Mutations in a minibinder against a Streptomyces PIN domain-containing protein

The target is a PIN domain-containing protein from Streptomyces.

Target sequence: MNPVAPVDVVLDDSALLALGSGNALASRLLYQAAETAAWRVHVALATLAEADRVRTGLAGHLGMLDQVVFHPLDLAAVLAASGHERSLGWCHTHHVAMPGPERPDGARVATVQPKAWDGAGVRVLDLAP

Starting binder sequence: MKVLLAMKESNGDIKGILVLFKDDNGEIFAAPVSDNGEDVETDLDDETAEKVLKGAKEWLKEQ

All structures and binding outcomes described here come from computer prediction, and none has been measured.

1. Might the Ser10Leu mutant be expected to bind the target more poorly than the starting design? Prediction: No, binding should be similar. Binder residue 10, in the first strand, makes a backbone-to-backbone hydrogen bond with target Val124, which either side chain allows. Leucine adds packing against that valine, while binder Met7 loses contact with target Leu25. The starting design remains the parent, the best design so far and the basis for new mutations.

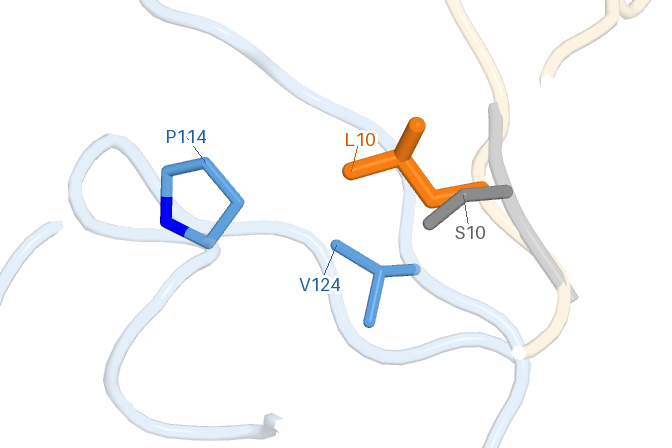
Ser10Leu is shown near target Pro114 and Val124, with the old side chain gray, the new one orange and target residues blue. Only one of the repeated predictions is pictured each time, with dashes for its possible hydrogen bonds; some don't hold up in repeat predictions, and the text doesn't count them.

2. Where does the Phe29Leu mutant land relative to the parent? Prediction: Above it. In the binder's third strand, leucine rests against target Val4 as phenylalanine did. Elsewhere, binder Leu5 gains contact with target Trp39, and Trp59 in the binder's helix reaches target Leu25, so the smaller side chain may help by letting other parts of the binder settle. Phe29Leu is carried forward.

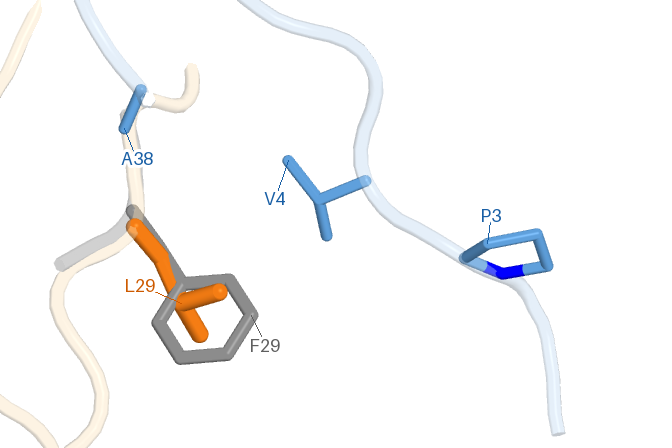
Phe29Leu is shown with target Pro3, Val4 and Ala38.

3. Does Leu5Glu+Leu18Ile sacrifice binding strength? Prediction: Yes, a large loss is expected. In the parent, first-strand Leu5 lies against target Arg28, Leu29, Gln32 and Trp39. Glutamate keeps only the arginine, with which it forms a salt bridge, and isoleucine at second-strand position 18 lets go of target Leu125. The binder shifts, bringing its Leu44 to target Val4 but parting its Leu20 from target Gln32 and its Trp59 from target Leu25. A salt bridge may be poor compensation for hydrophobic packing, though either mutation could be responsible. The parent stays.

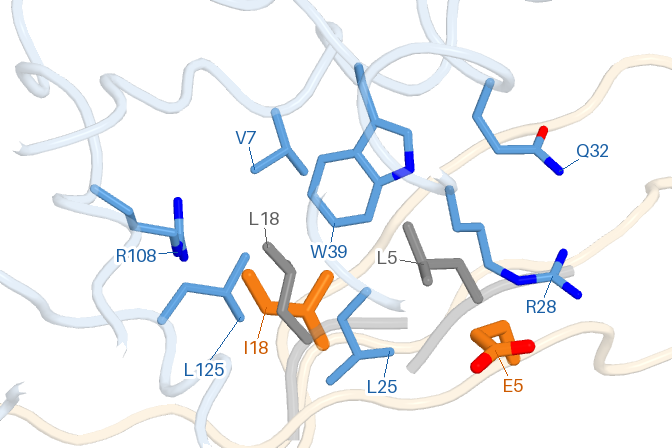
Leu5Glu+Leu18Ile is shown with target residues including Arg28, Trp39, Arg108 and Leu125.

4. What is Glu9Tyr+Ala30Met likely to do to binding? Prediction: Likely diminish it greatly. The parent's first-strand Glu9 forms a salt bridge with target Arg108 and touches target Leu125, while its third-strand Ala30 meets target Val7. The mutant cannot be placed reliably on the target, so its contacts are unknown. Loss of the charge pair and crowding by methionine are both plausible causes. Neither mutation is kept.

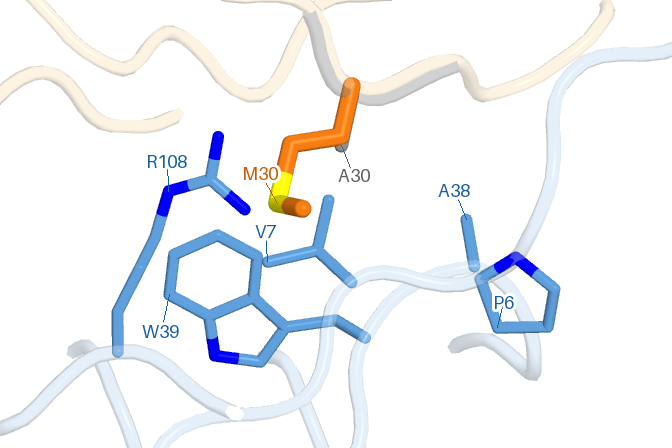
Ala30Met is overlaid on the parent's pose, near target Val7, Ala38 and Trp39.

5. Might the Leu4Val+Glu9Gln mutant be expected to bind more poorly? Prediction: Yes, much poorer binding is expected. No dependable bound arrangement emerges. Glutamine is about the size of binder Glu9 but lacks the charge for a salt bridge with target Arg108. That is a tempting explanation, since the parent's first-strand Leu4 only grazes target Gln32, but the valine may also contribute. The parent is unchanged.

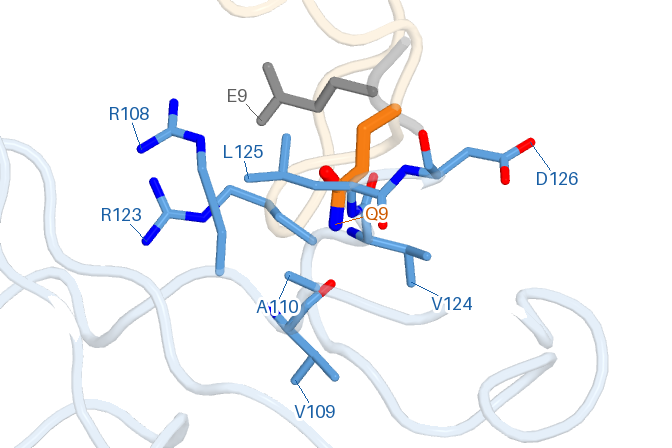
Glu9Gln is overlaid on the parent's pose, near target Arg108, Arg123 and Leu125.

6. Where does Leu5Phe+Leu18Ile land relative to the parent? Prediction: Below it. Phenylalanine retains most of the contacts of binder Leu5, trading target Gln32 for Leu25, while binder Ile18 loses target Arg108. Binder Ala30 and Asp43 pick up target Ala38 and Val4, but binder Met7, Glu9 and Trp59 lose their packing against target Trp39, Arg108 and Leu25, respectively. Both this mutant and mutant 3 carry Leu18Ile, so the milder setback here suggests that position 5 takes a hydrophobic ring more readily than a charge. The pair is set aside.

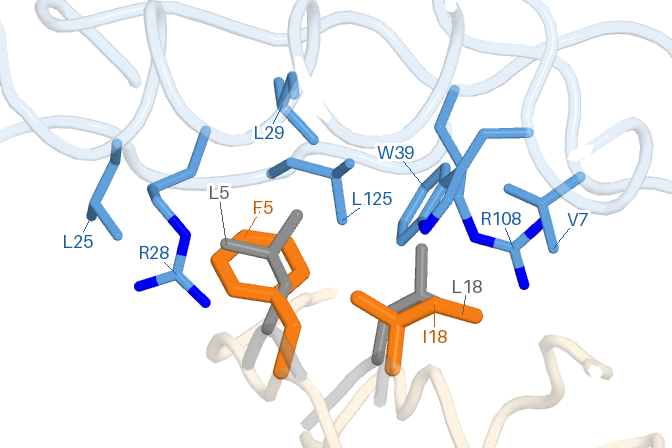
Leu5Phe+Leu18Ile is shown with target residues including Leu25, Arg28, Trp39 and Leu125.

7. Does Leu4Asn+Ser10Leu sacrifice binding strength? Prediction: Yes, predicted strength falls sharply. The mutant has no trustworthy placement from which to read contacts. Ser10Leu alone made little difference in the starting design and preserved the backbone bond to target Val124, so suspicion falls on Leu4Asn. The light touch of binder Leu4 on target Gln32 hardly explains the drop, but asparagine may support the first strand less well. The parent is retained.

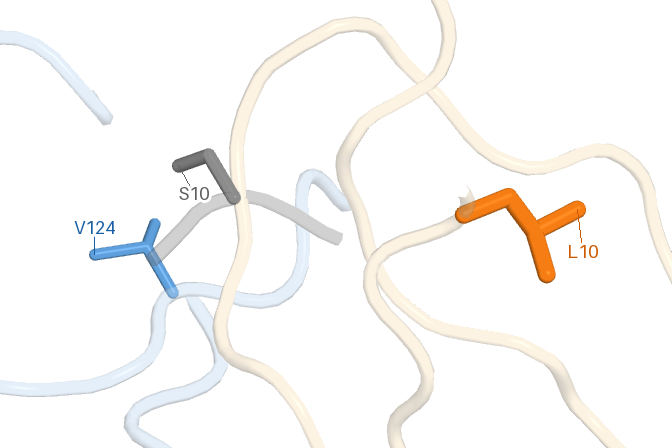
Ser10Leu is overlaid on the parent's pose beside target Val124.

8. What is Ala30Leu+Gln63Ile likely to do to binding? Prediction: Likely weaken it severely. In the parent, Ala30 sits against target Val7, and Gln63, at the binder's tail, hydrogen-bonds to target Arg28. Leucine may be too bulky for the first site, and an isoleucine side chain cannot hydrogen-bond at the second. The modelled complex is too uncertain to confirm either idea, and both mutations are dropped.

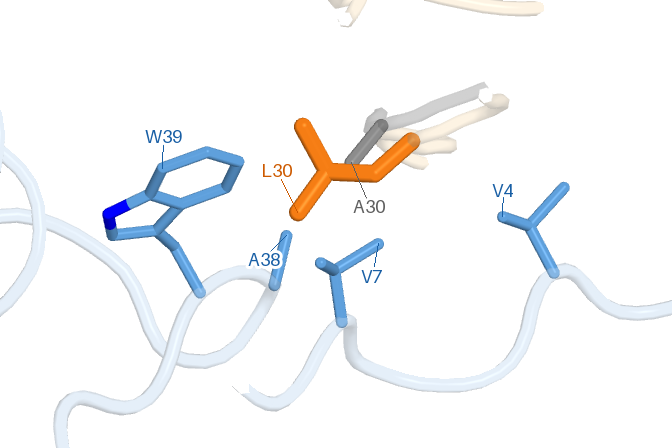
Ala30Leu is overlaid on the parent's pose, near target Val4, Val7, Ala38 and Trp39.

9. Might the Gly16Thr+Ile28Val mutant be expected to bind more poorly? Prediction: No, it should bind better. The contacts do not show why. Binder position 16, in the second strand, has no consistent target contact before or after, and third-strand Val28 touches target Thr36 just as isoleucine did. Threonine generally suits a strand better than glycine and may steady the fold, but its effect is not isolated. Both mutations join the parent.

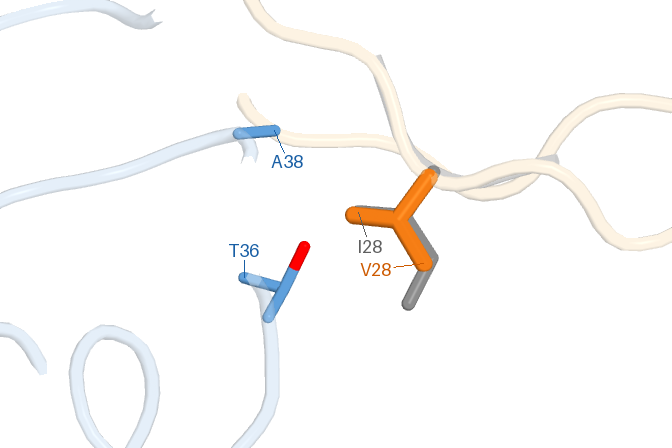
Ile28Val is shown with target Thr36 and Ala38.

10. Where does Lys8Phe+Glu9Asp land relative to the parent? Prediction: Far below it. The parent's first strand pairs with target Asp126 through the backbone of Lys8, next to the salt bridge from binder Glu9 to target Arg108. The mutant finds no convincing position on the target. Aspartate keeps the charge but is shorter, so reach may matter at position 9, although the phenylalanine could equally be at fault. Neither mutation is adopted.

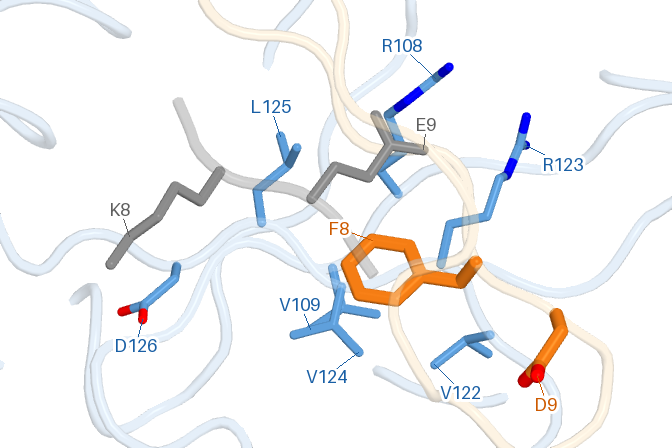
Lys8Phe+Glu9Asp is overlaid on the parent's pose, near target Arg108, Leu125 and Asp126.

11. Does Ser10Ile+Leu29Glu sacrifice binding strength? Prediction: No, strength should be roughly preserved. Binder Ile10 maintains the backbone hydrogen bond to target Val124, again suggesting tolerance at this position. Binder Leu29 only brushes target Ala38 in the parent, so there seems little to lose, and the glutamate lies against target Val4. With no clear gain, the parent stays.

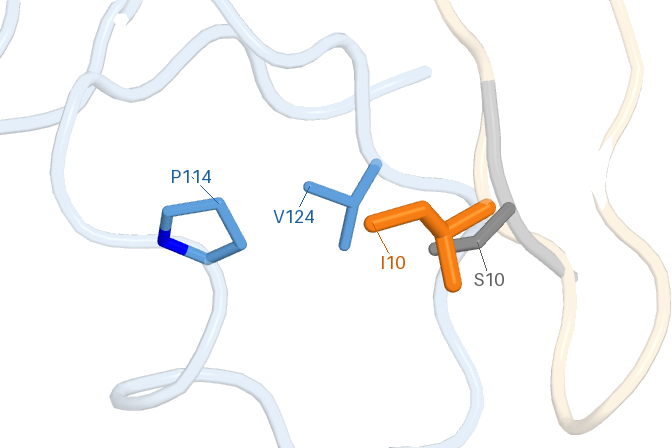
Ser10Ile is shown with target Pro114 and Val124.

12. What is Ala6Gly likely to do to binding? Prediction: Likely diminish it greatly. First-strand Ala6 makes only glancing contact with target Leu25, and glycine has no lasting contact. Farther away, binder Ala30 loses target Trp39, and binder Trp59 loses target Leu25 and Arg28. Flexible glycine may loosen the strand or the fold around it, which would explain how removing a single methyl group acts at a distance. The parent keeps its alanine.

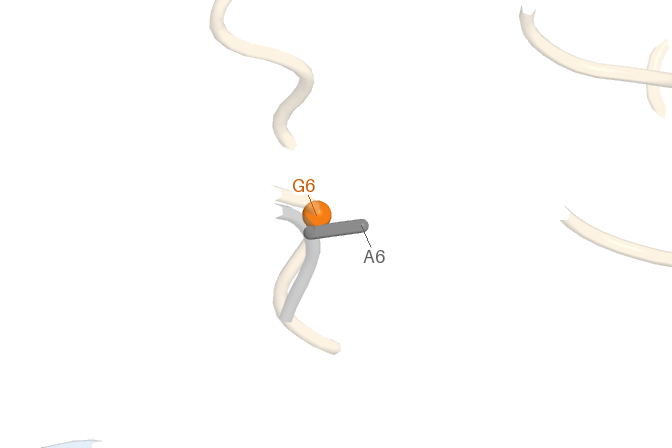
Ala6Gly is shown with no target residue near enough to be drawn.

13. Might the Leu44Ile mutant be expected to bind more poorly? Prediction: No, binding should be similar. Position 44 lies in a binder loop, where neither side chain consistently touches the target, so this conservative swap probably leaves the interface alone. It is not carried forward.

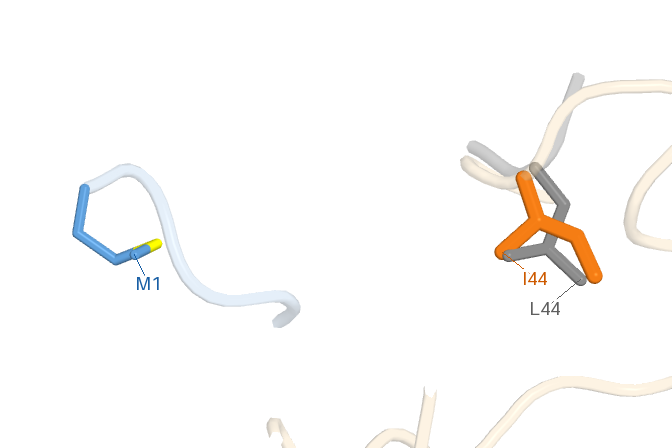
Leu44Ile is shown with target Met1.

14. Where does Leu18Tyr+Pro32Ile land relative to the parent? Prediction: Far below it. The parent's Leu18 nestles among target Val7, Trp39, Arg108 and Leu125, while its third-strand Pro32 scarcely reaches target Arg108. No reliable complex is obtained for the mutant. Tyrosine may be too large and polar for the leucine's site, but replacing proline could also alter the backbone. The parent stands.

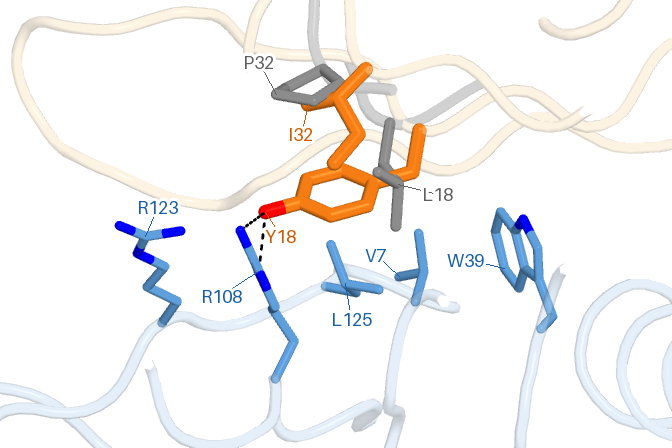
Leu18Tyr+Pro32Ile is overlaid on the parent's pose, near target Val7, Trp39, Arg108 and Leu125.

15. Does Met7Leu+Ala30Thr sacrifice binding strength? Prediction: No, predicted strength improves. In the first strand, leucine keeps methionine's contacts with target Leu25, Trp39 and Leu125 and exchanges target Leu29 for Leu127. Binder Thr30 preserves alanine's packing against target Val7 and Trp39 and adds a hydrogen bond to the tryptophan. Binder Gln63 also gains target Leu25, while binder Val28 leaves target Thr36. The benefit could come from hydrophobic fit, the new hydrogen bond or both. This mutant becomes the parent.

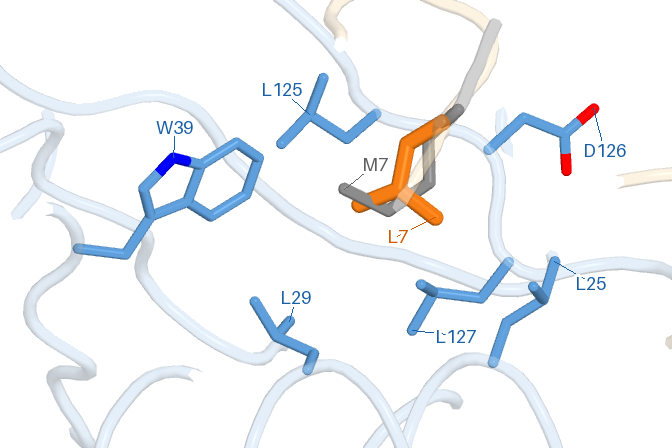
Met7Leu is shown with target residues including Leu25, Trp39, Leu125 and Leu127.

16. What is Leu7Ile+Thr30Phe likely to do to binding? Prediction: Likely reduce it sharply. Binder Ile7, which branches closer to the backbone, touches target Leu29 instead of Leu25. Binder Phe30 lies against target Pro6 and Val7, giving up both the packing and the hydrogen bond with target Trp39. Binder Gln63 loses target Leu25, although binder Leu5 and Val28 regain target Gln32 and Thr36. A poorer fit around target Trp39 and Leu25 may outweigh those gains. Neither mutation is kept.

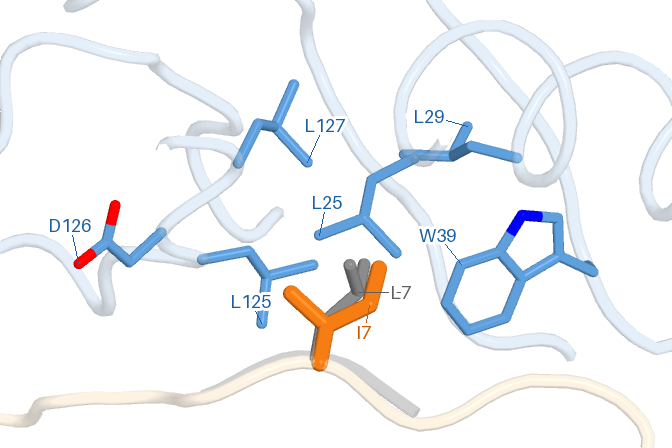
Leu7Ile is shown with target residues including Leu25, Leu29, Trp39 and Leu127.

The best design overall is mutant 15, which carries Met7Leu+Gly16Thr+Ile28Val+Phe29Leu+Ala30Thr. It is predicted to bind far better than the starting design, and its interface is modelled with confidence.

Final binder sequence: MKVLLALKESNGDIKTILVLFKDDNGEVLTAPVSDNGEDVETDLDDETAEKVLKGAKEWLKEQ

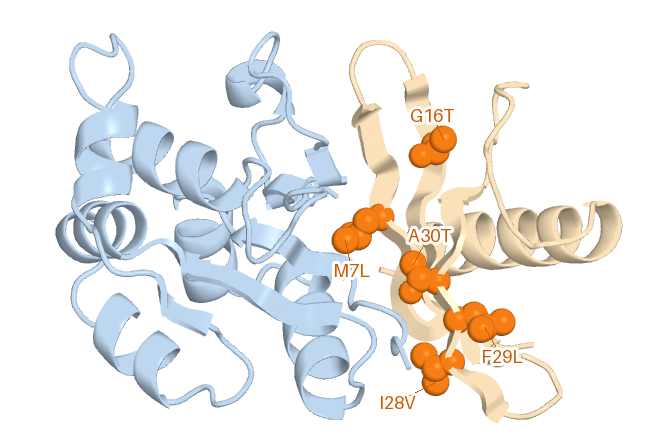
The final complex is shown with the target pale blue, the binder pale orange and side chains that differ from the start as orange spheres.

For this target, the predictions favor a binder whose first strand pairs, through the backbone at positions 8 and 10, with target Asp126 and Val124. Between those positions they favor glutamate at 9, within salt-bridge reach of target Arg108. Every mutant that replaces it fares far worse, though each carries another mutation too.

The favored hydrophobic surface consists of leucines at binder positions 5, 7, 18 and 20. All touch target Trp39, and together they cover neighbors such as target Leu25, Leu29, Leu125 and Leu127. Binder Trp59 adds packing against target Leu25 and Arg28. Binder position 30 appears to need a small side chain, with threonine offering a hydrogen bond to target Trp39. Positions 10 and 44 tolerate the replacements tried, and at 29 leucine is preferred to phenylalanine.

The predictions argue most directly against glycine at binder position 6. On the less certain evidence of paired mutations, they also discourage bulky residues at 30, a negative charge at 5, and replacing the leucines at 4, 7 and 18.